Tuning a nanobody against a bacterial NifU domain protein

A methionine, with its long, flexible, sulfur-bearing side chain, sits among leucines and isoleucines on the helical face of this site. The target is a bacterial NIF system FeS cluster assembly NifU C-terminal domain-containing protein, and the binder is a nanobody. All structures and outcomes here are computed, and none is confirmed by experiment.

Target sequence: MGSLPAGVAEELTGSVTERIEQLLTDHINPGLAAHGGYASLVEVSDDGVATVLMGGGCQGCSVSAVTLSEGIKRMILEAIPEVTDVVDATDHAAGTSPYYS

Starting nanobody: QVQLQESGGGLVQAGGSLRLSCAASGSLSSINDMGWYRQAPGKEREFVATITSGGGTYYADSVKGRFTISRDNAKNTVYLQMNSLKPEDTAVYYCAVIDVSLSGTFSYTEYWGQGTQVTVSS

The two are predicted to dock like this:
């Protein structure tokens, strides 16, 4: 259900890295910021694998972050054809860091 | 709009068991979590367990090995089997759903139940 709105990919300009960062800034991070979180790009490999990391208030969102990362991956793959895969480097399960108020 | 209805709370002796249920009415996207949080008097609300739409399960350290979360996707219902209950498990237990939307900009919605009381007597 739901997919990237029409025209978003056309708004993005520059290198693969620059376009991923624009997508995060303009279309992903505003939604995460409402919960105190953010996503950042760590790297894009020569093979087109983008590595992302979630942080901020999402330290305690380890379970939400898992579901949110599935949505983020879907947006990146739809918007940026050079990206072949998205890997979430956030350690969601290592400490089982639950949400705290 | 999604609404959540919890059931299964009550009074139980230490060492006993309870099973909580939470049914979600309405439609969820393909990307969601269903889970449980609890709040004891005078304390902050804390995470207990969650299960993703893909079946991944996650637990707070304090309940690992004693609580088991499961879901029935056909009924949009999440269950929490609570075994070996301790007085420290006494709390109001809230069902919560995190539903991801990709329509428009990226967003997600948190839905919360009204809570069900679990009381564990020593």

Residues are numbered sequentially along each chain, not by an antibody scheme. At the start, the binder's CDR3 loop lays Val100, Leu102, Phe106 and Tyr108 against the target's helices, with Asp33 of CDR1 and Tyr58 of CDR2 also in contact. Each round makes swaps in the best design so far, initially this one.

Does L102Y/Y108Q improve complementarity with the target? No, predicted binding worsens. Beforehand, binder Leu102 rests on target Gly71, Arg74 and Met75, while binder Tyr108 hydrogen-bonds to target His35 and leans on Leu68. The variant cannot be placed reliably, so its contacts are unknown, and neither swap can be singled out.

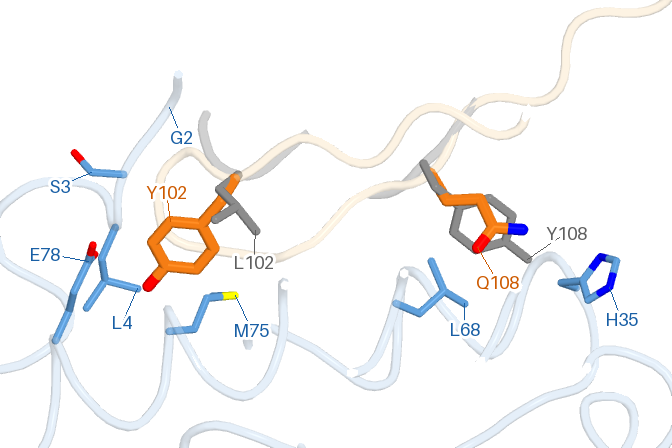
L102Y/Y108Q is overlaid on the earlier pose, with old side chains gray, new ones orange, and target residues such as His35, Leu68, Met75 and Glu78 blue. Here and below, any dashes link polar atoms that lie close in one sampled model; the text goes by what most predictions agree on, which may be fewer bonds.

Does T50L/F106H tend to improve or spoil binding? It is predicted to spoil it, and no dependable pose emerges. Binder Thr50, in CDR2, has no steady contact to lose. Binder Phe106, however, pairs its backbone with that of target His27 and nestles among Ile28, Leu32, Leu68, Gly71, Ile72 and Met75. A polar histidine plausibly suits that greasy patch poorly, though T50L may contribute.

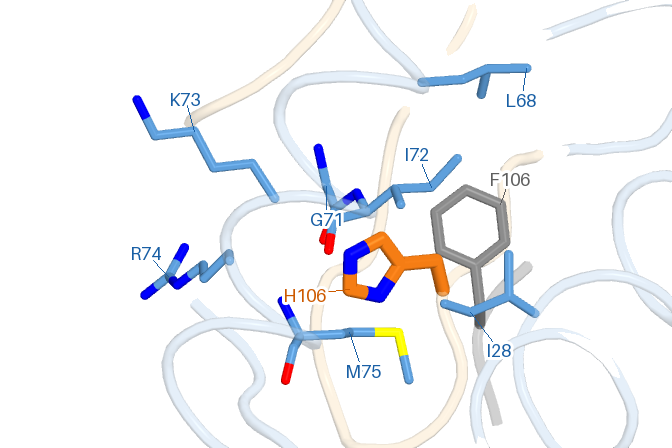
F106H is overlaid on the earlier pose beside target Ile28, Leu68, Ile72 and Met75.

Does G104T favor binding or disfavor it? Neither, the prediction suggests. In CDR3, Gly104 only grazes target Pro5, whereas threonine makes a backbone hydrogen bond to target His27. Binder framework residue Phe47 also gains contact with target Tyr99. These additions bring no clear benefit, and the starting design stays.

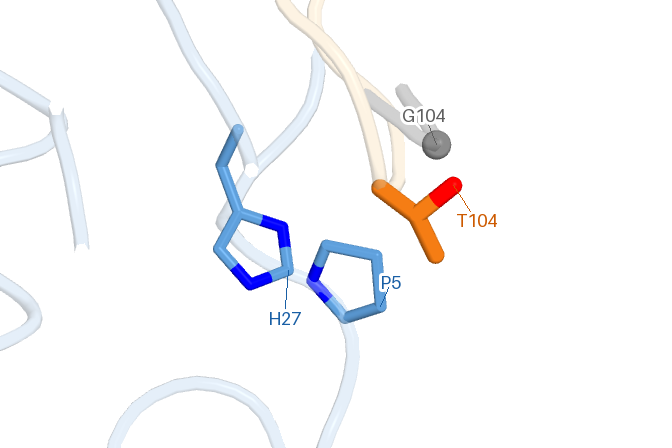
G104T is shown with target Pro5 and His27.

Should D33E/L102R be avoided? Yes, predicted binding drops, and the binder's placement becomes uncertain. Binder Asp33 hydrogen-bonds to target Thr67, which a longer glutamate may overshoot. Replacing binder Leu102 with arginine could also put a positive charge against target Arg74. Either could account for the loss.

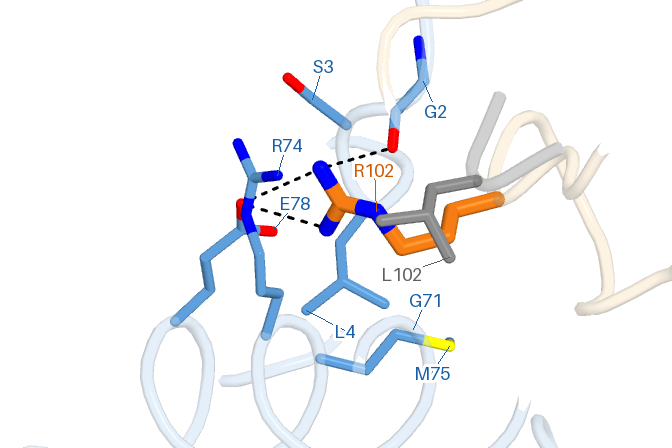
L102R appears near target Gly71, Arg74, Met75 and Glu78.

Does Y58I/L102Y improve the fit at the interface? Yes, modelled binding improves, and the pair is carried forward. Binder Tyr102 keeps leucine's contacts with target Arg74 and Met75, reaches Ser3 and Leu4, and hydrogen-bonds to Glu78. A broad ring with a hydroxyl tip seems suited to this partly greasy, partly charged surface. Binder position 58 trades target Val66 for Tyr99, and binder Tyr108 gains a backbone hydrogen bond to target His35. The credit cannot be divided, but Y108Q now looks the likelier culprit in the first round.

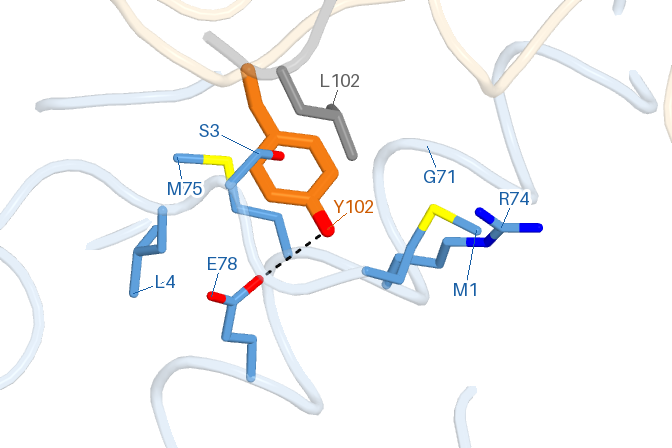
L102Y is drawn among target Ser3, Leu4, Arg74, Met75 and Glu78.

On this new background, does G104T tend to help or harm binding? It is predicted to help, and it is kept. Binder Thr104 again replaces a glancing touch on target Pro5 with a backbone hydrogen bond to His27, while binder Ile31 loses contact with target Gly71. Threonine is less flexible than glycine and may steady the loop, but the contacts do not explain why it pays only now.

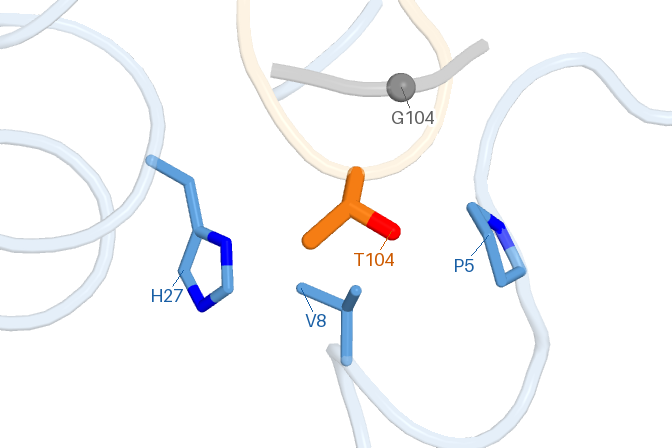
G104T is shown beside target Pro5, Val8 and His27.

Does I58S/F106V favor binding or disfavor it? It strongly disfavors it in the prediction, leaving no trustworthy pose. Binder Ile58 by now only brushes target Ser64 and Val66, whereas binder Phe106 spans the hydrophobic patch. A short, beta-branched valine may be unable to reach into that patch, although the serine's share is unknown.

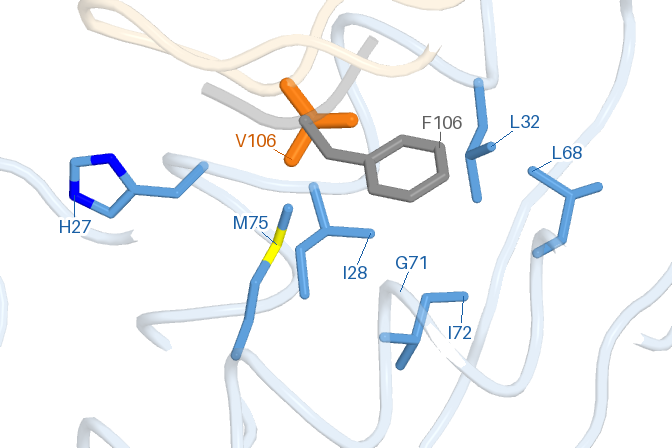
F106V appears with target His27, Ile28, Leu32, Leu68 and Met75.

Is D33T/Y102M a pair to avoid? Yes, computed binding falls sharply, and the variant finds no convincing position. The swaps remove the binder's carboxylate that bonds to target Thr67 and its hydroxyl that bonds to target Glu78. Methionine cannot donate such a bond, and threonine differs from aspartate in shape and charge, so both swaps are suspect.

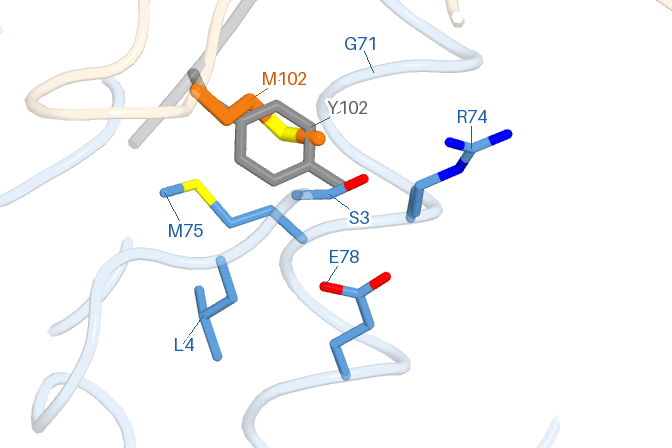
Y102M is drawn with target Leu4, Arg74, Met75 and Glu78.

Does I31D/I58Y make the surfaces more complementary? No, predicted binding is far worse. In CDR1, Ile31 lies against target Thr67, Glu70 and Arg74; aspartate instead touches Met1 and forms a salt bridge with Arg74. Binder Tyr58 settles on target Val66. The pose shifts, and despite some new contacts, binder Val100 leaves target Thr67 and Leu68, and binder Ser30 loses its hydrogen bond to target Arg74. The salt bridge apparently cannot repay what the shift costs.

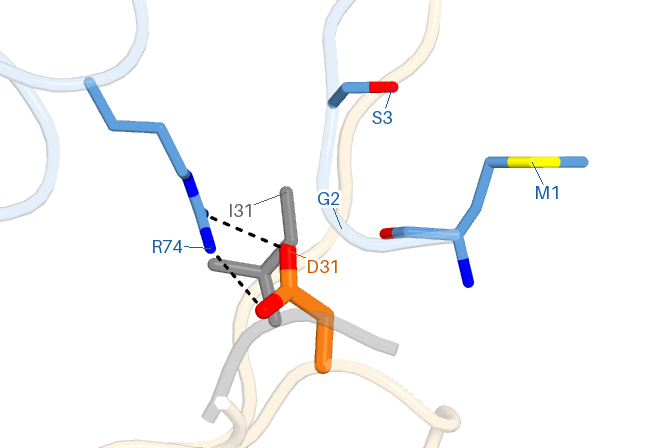
I31D is shown near target Met1 and Arg74, with the old binder laid onto the new pose.

Does F106L tend to improve or spoil binding? It seems to do neither in the prediction, so it is not adopted. Binder Leu106 preserves the backbone pairing with target His27 and the contacts with Ile28, Leu32, Gly71 and Met75, while giving up Leu68 and Ile72. This suggests that the position needs a nonpolar side chain with enough reach, aromatic or not.

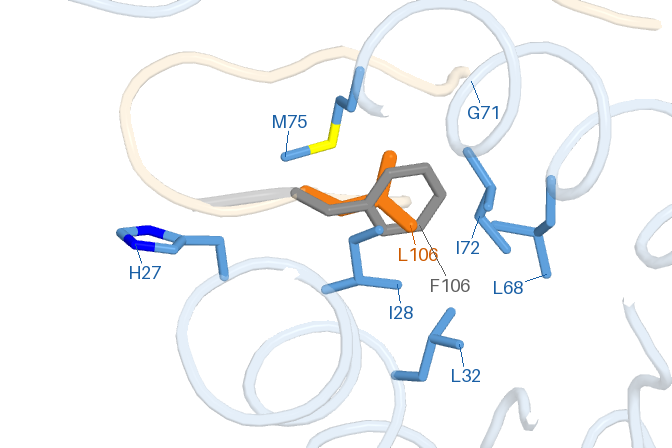
F106L sits among target His27, Ile28, Leu32, Leu68, Ile72 and Met75.

Does I98V/F106L work for binding or against it? For it, by prediction, and this becomes the best design so far. In CDR3, Val98 keeps isoleucine's contact with target Val63 and adds Thr67, while binder Leu106 retains target His27, Ile28, Leu32 and Met75. Binder Asp33 gains a backbone hydrogen bond to target Thr67, and binder Tyr37 meets target Val63 and bonds to the backbone of Ser64. Since F106L alone is neutral, the gain points to I98V, alone or in concert with it. The smaller valine may let its neighbors settle closer.

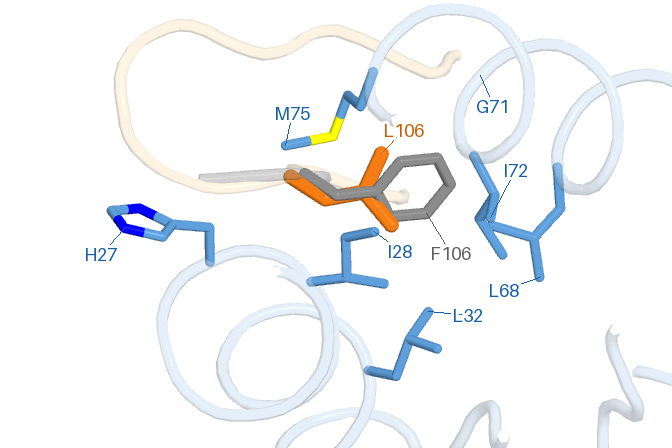
F106L is drawn against target His27, Ile28, Leu32 and Met75.

Should D33L/S103T be avoided? Yes, expected binding drops steeply, with no reliable pose to inspect. In CDR3, Ser103 merely skims target Ser3, Leu4 and Pro5, but binder Asp33 bonds to target Thr67 through backbone and side chain. Leucine's side chain cannot hydrogen-bond, making D33L the more likely cause, though it is not tested alone.

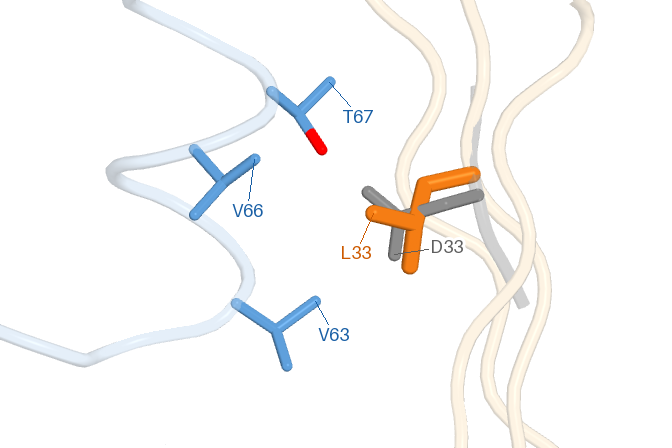
D33L appears beside target Val63, Val66 and Thr67.

Does Y102L/S103D improve the match to the target? No, modelled binding worsens greatly. Binder Leu102 returns to target Gly71, Arg74 and Met75, surrendering tyrosine's bond to Glu78 and its contacts with Gly2, Ser3 and Leu4. Binder Asp103 hardly reaches target Pro5, and the backbone hydrogen bonds recently gained by binder Asp33 and Tyr37 disappear. Losing tyrosine's reach is a plausible cause, but the added charge may matter too.

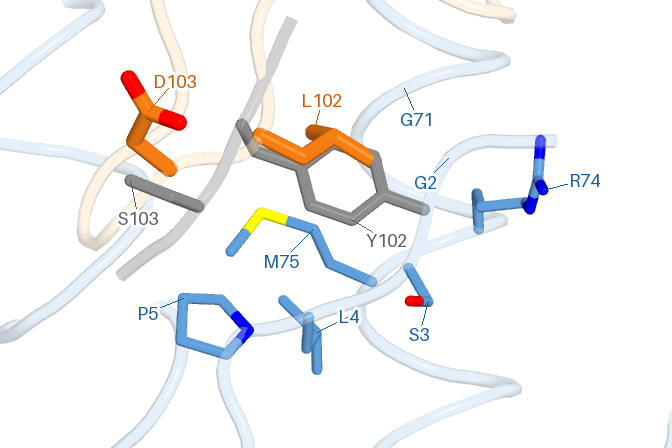
Y102L/S103D is shown with target Ser3, Leu4, Pro5, Arg74 and Met75.

Does Y102D by itself tend to strengthen or weaken binding? It is predicted to weaken it severely, and the complex has no dependable arrangement. This round isolates binder position 102. Aspartate lacks the ring that spans the target's N-terminus and helix, and its charge would probably be unwelcome near target Glu78.

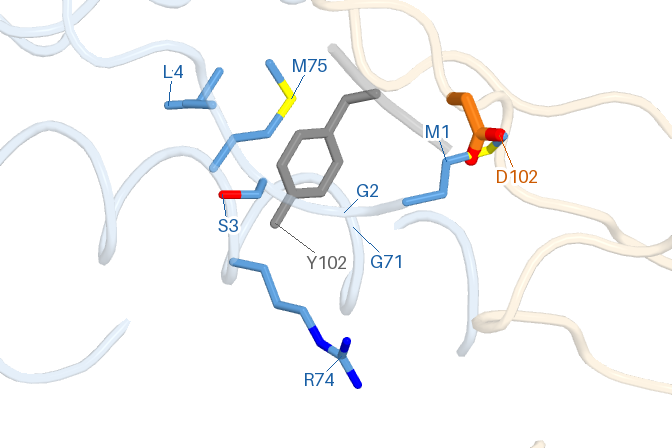
Y102D is overlaid on the earlier pose near target Ser3, Leu4, Arg74 and Met75.

Does Y102L/T104G favor binding or disfavor it? Restoring these starting residues heavily disfavors predicted binding. Binder Leu102 again misses the target's Glu78 and N-terminus, while binder Gly104 drops the hydrogen bond to target His27 and makes only faint contacts. Binder Asp33 also loses its backbone bond to target Thr67. Together with the differing G104T results, this hints that tyrosine and threonine cooperate in the loop, without proving it.

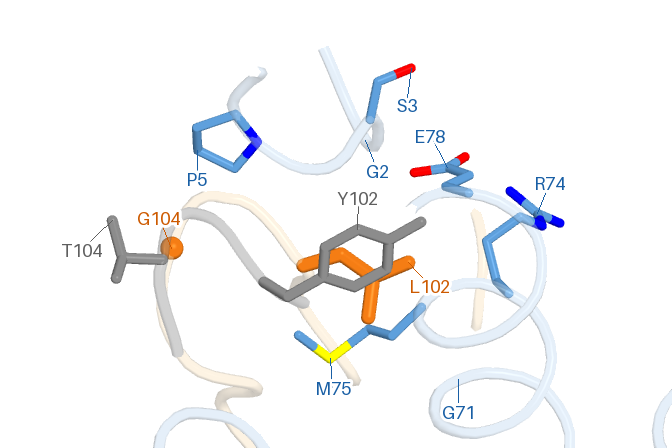
Y102L/T104G appears with target Pro5, Arg74, Met75 and Glu78.

Is S103L/E110T best avoided? Yes, computed binding declines. Binder Leu103, though larger than serine, still only skims the target's N-terminal stretch. In CDR3, Glu110 rests on target Val63, whereas threonine just grazes Ser62, and binder Tyr37 loses its hold on target Val63 and Ser64. A looser fit along this target loop may explain the decline, though neither swap is isolated.

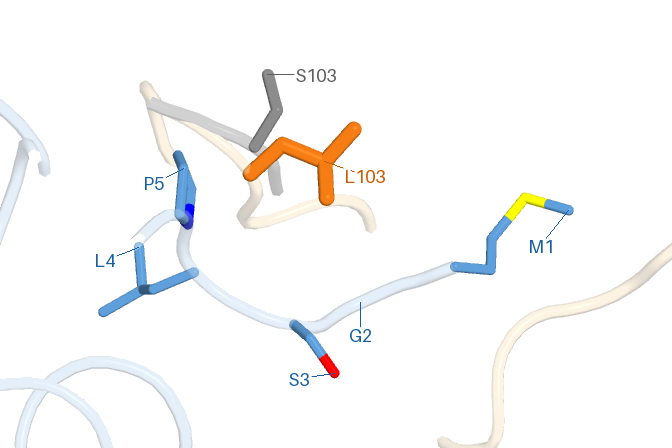
S103L is drawn beside target Gly2, Ser3, Leu4 and Pro5.

The best design overall carries Y58I/I98V/L102Y/G104T/F106L. It is predicted to bind far better than the start, with a confidently modelled interface.

Final nanobody: QVQLQESGGGLVQAGGSLRLSCAASGSLSSINDMGWYRQAPGKEREFVATITSGGGTIYADSVKGRFTISRDNAKNTVYLQMNSLKPEDTAVYYCAVVDVSYSTTLSYTEYWGQGTQVTVSS

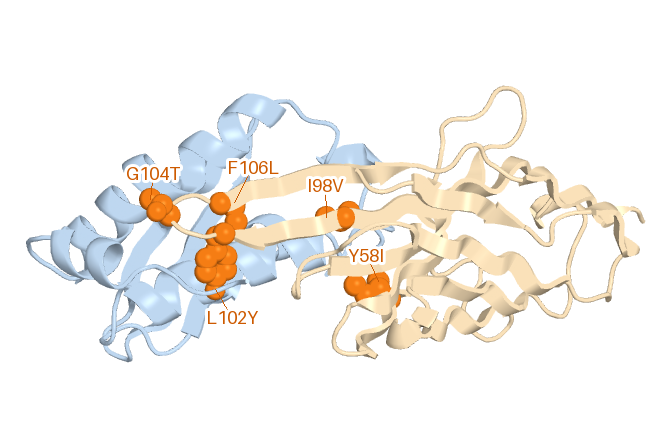
The whole final complex shows the target in pale blue and the binder in pale orange, with side chains that differ from the start as orange spheres.

Against this target, the predictions favor a tyrosine at binder position 102, lying across target Arg74, Met75 and the N-terminus and bonding to Glu78. With it present, they favor threonine over glycine at binder position 104, beside target His27. Binder position 106 accepts phenylalanine or leucine against target Ile28, Leu32 and Met75, and alongside that leucine, binder position 98 does better with the compact valine. Isoleucine at binder position 58 touches target Val66, but its own value is untested.

The predictions also favor keeping binder Asp33 on target Thr67, binder Ile31 on target Glu70 and Arg74, binder Tyr108 on target His35 and Leu68, and binder Tyr37 and Glu110 on target Val63, although this rests on contacts and paired swaps. The clearest thing to avoid in the binder is aspartate at 102. Pairs that introduce leucine, methionine or arginine there also fare poorly, as do those that put histidine or valine at 106, replace Asp33, or trade the packing of Ile31 for a salt bridge.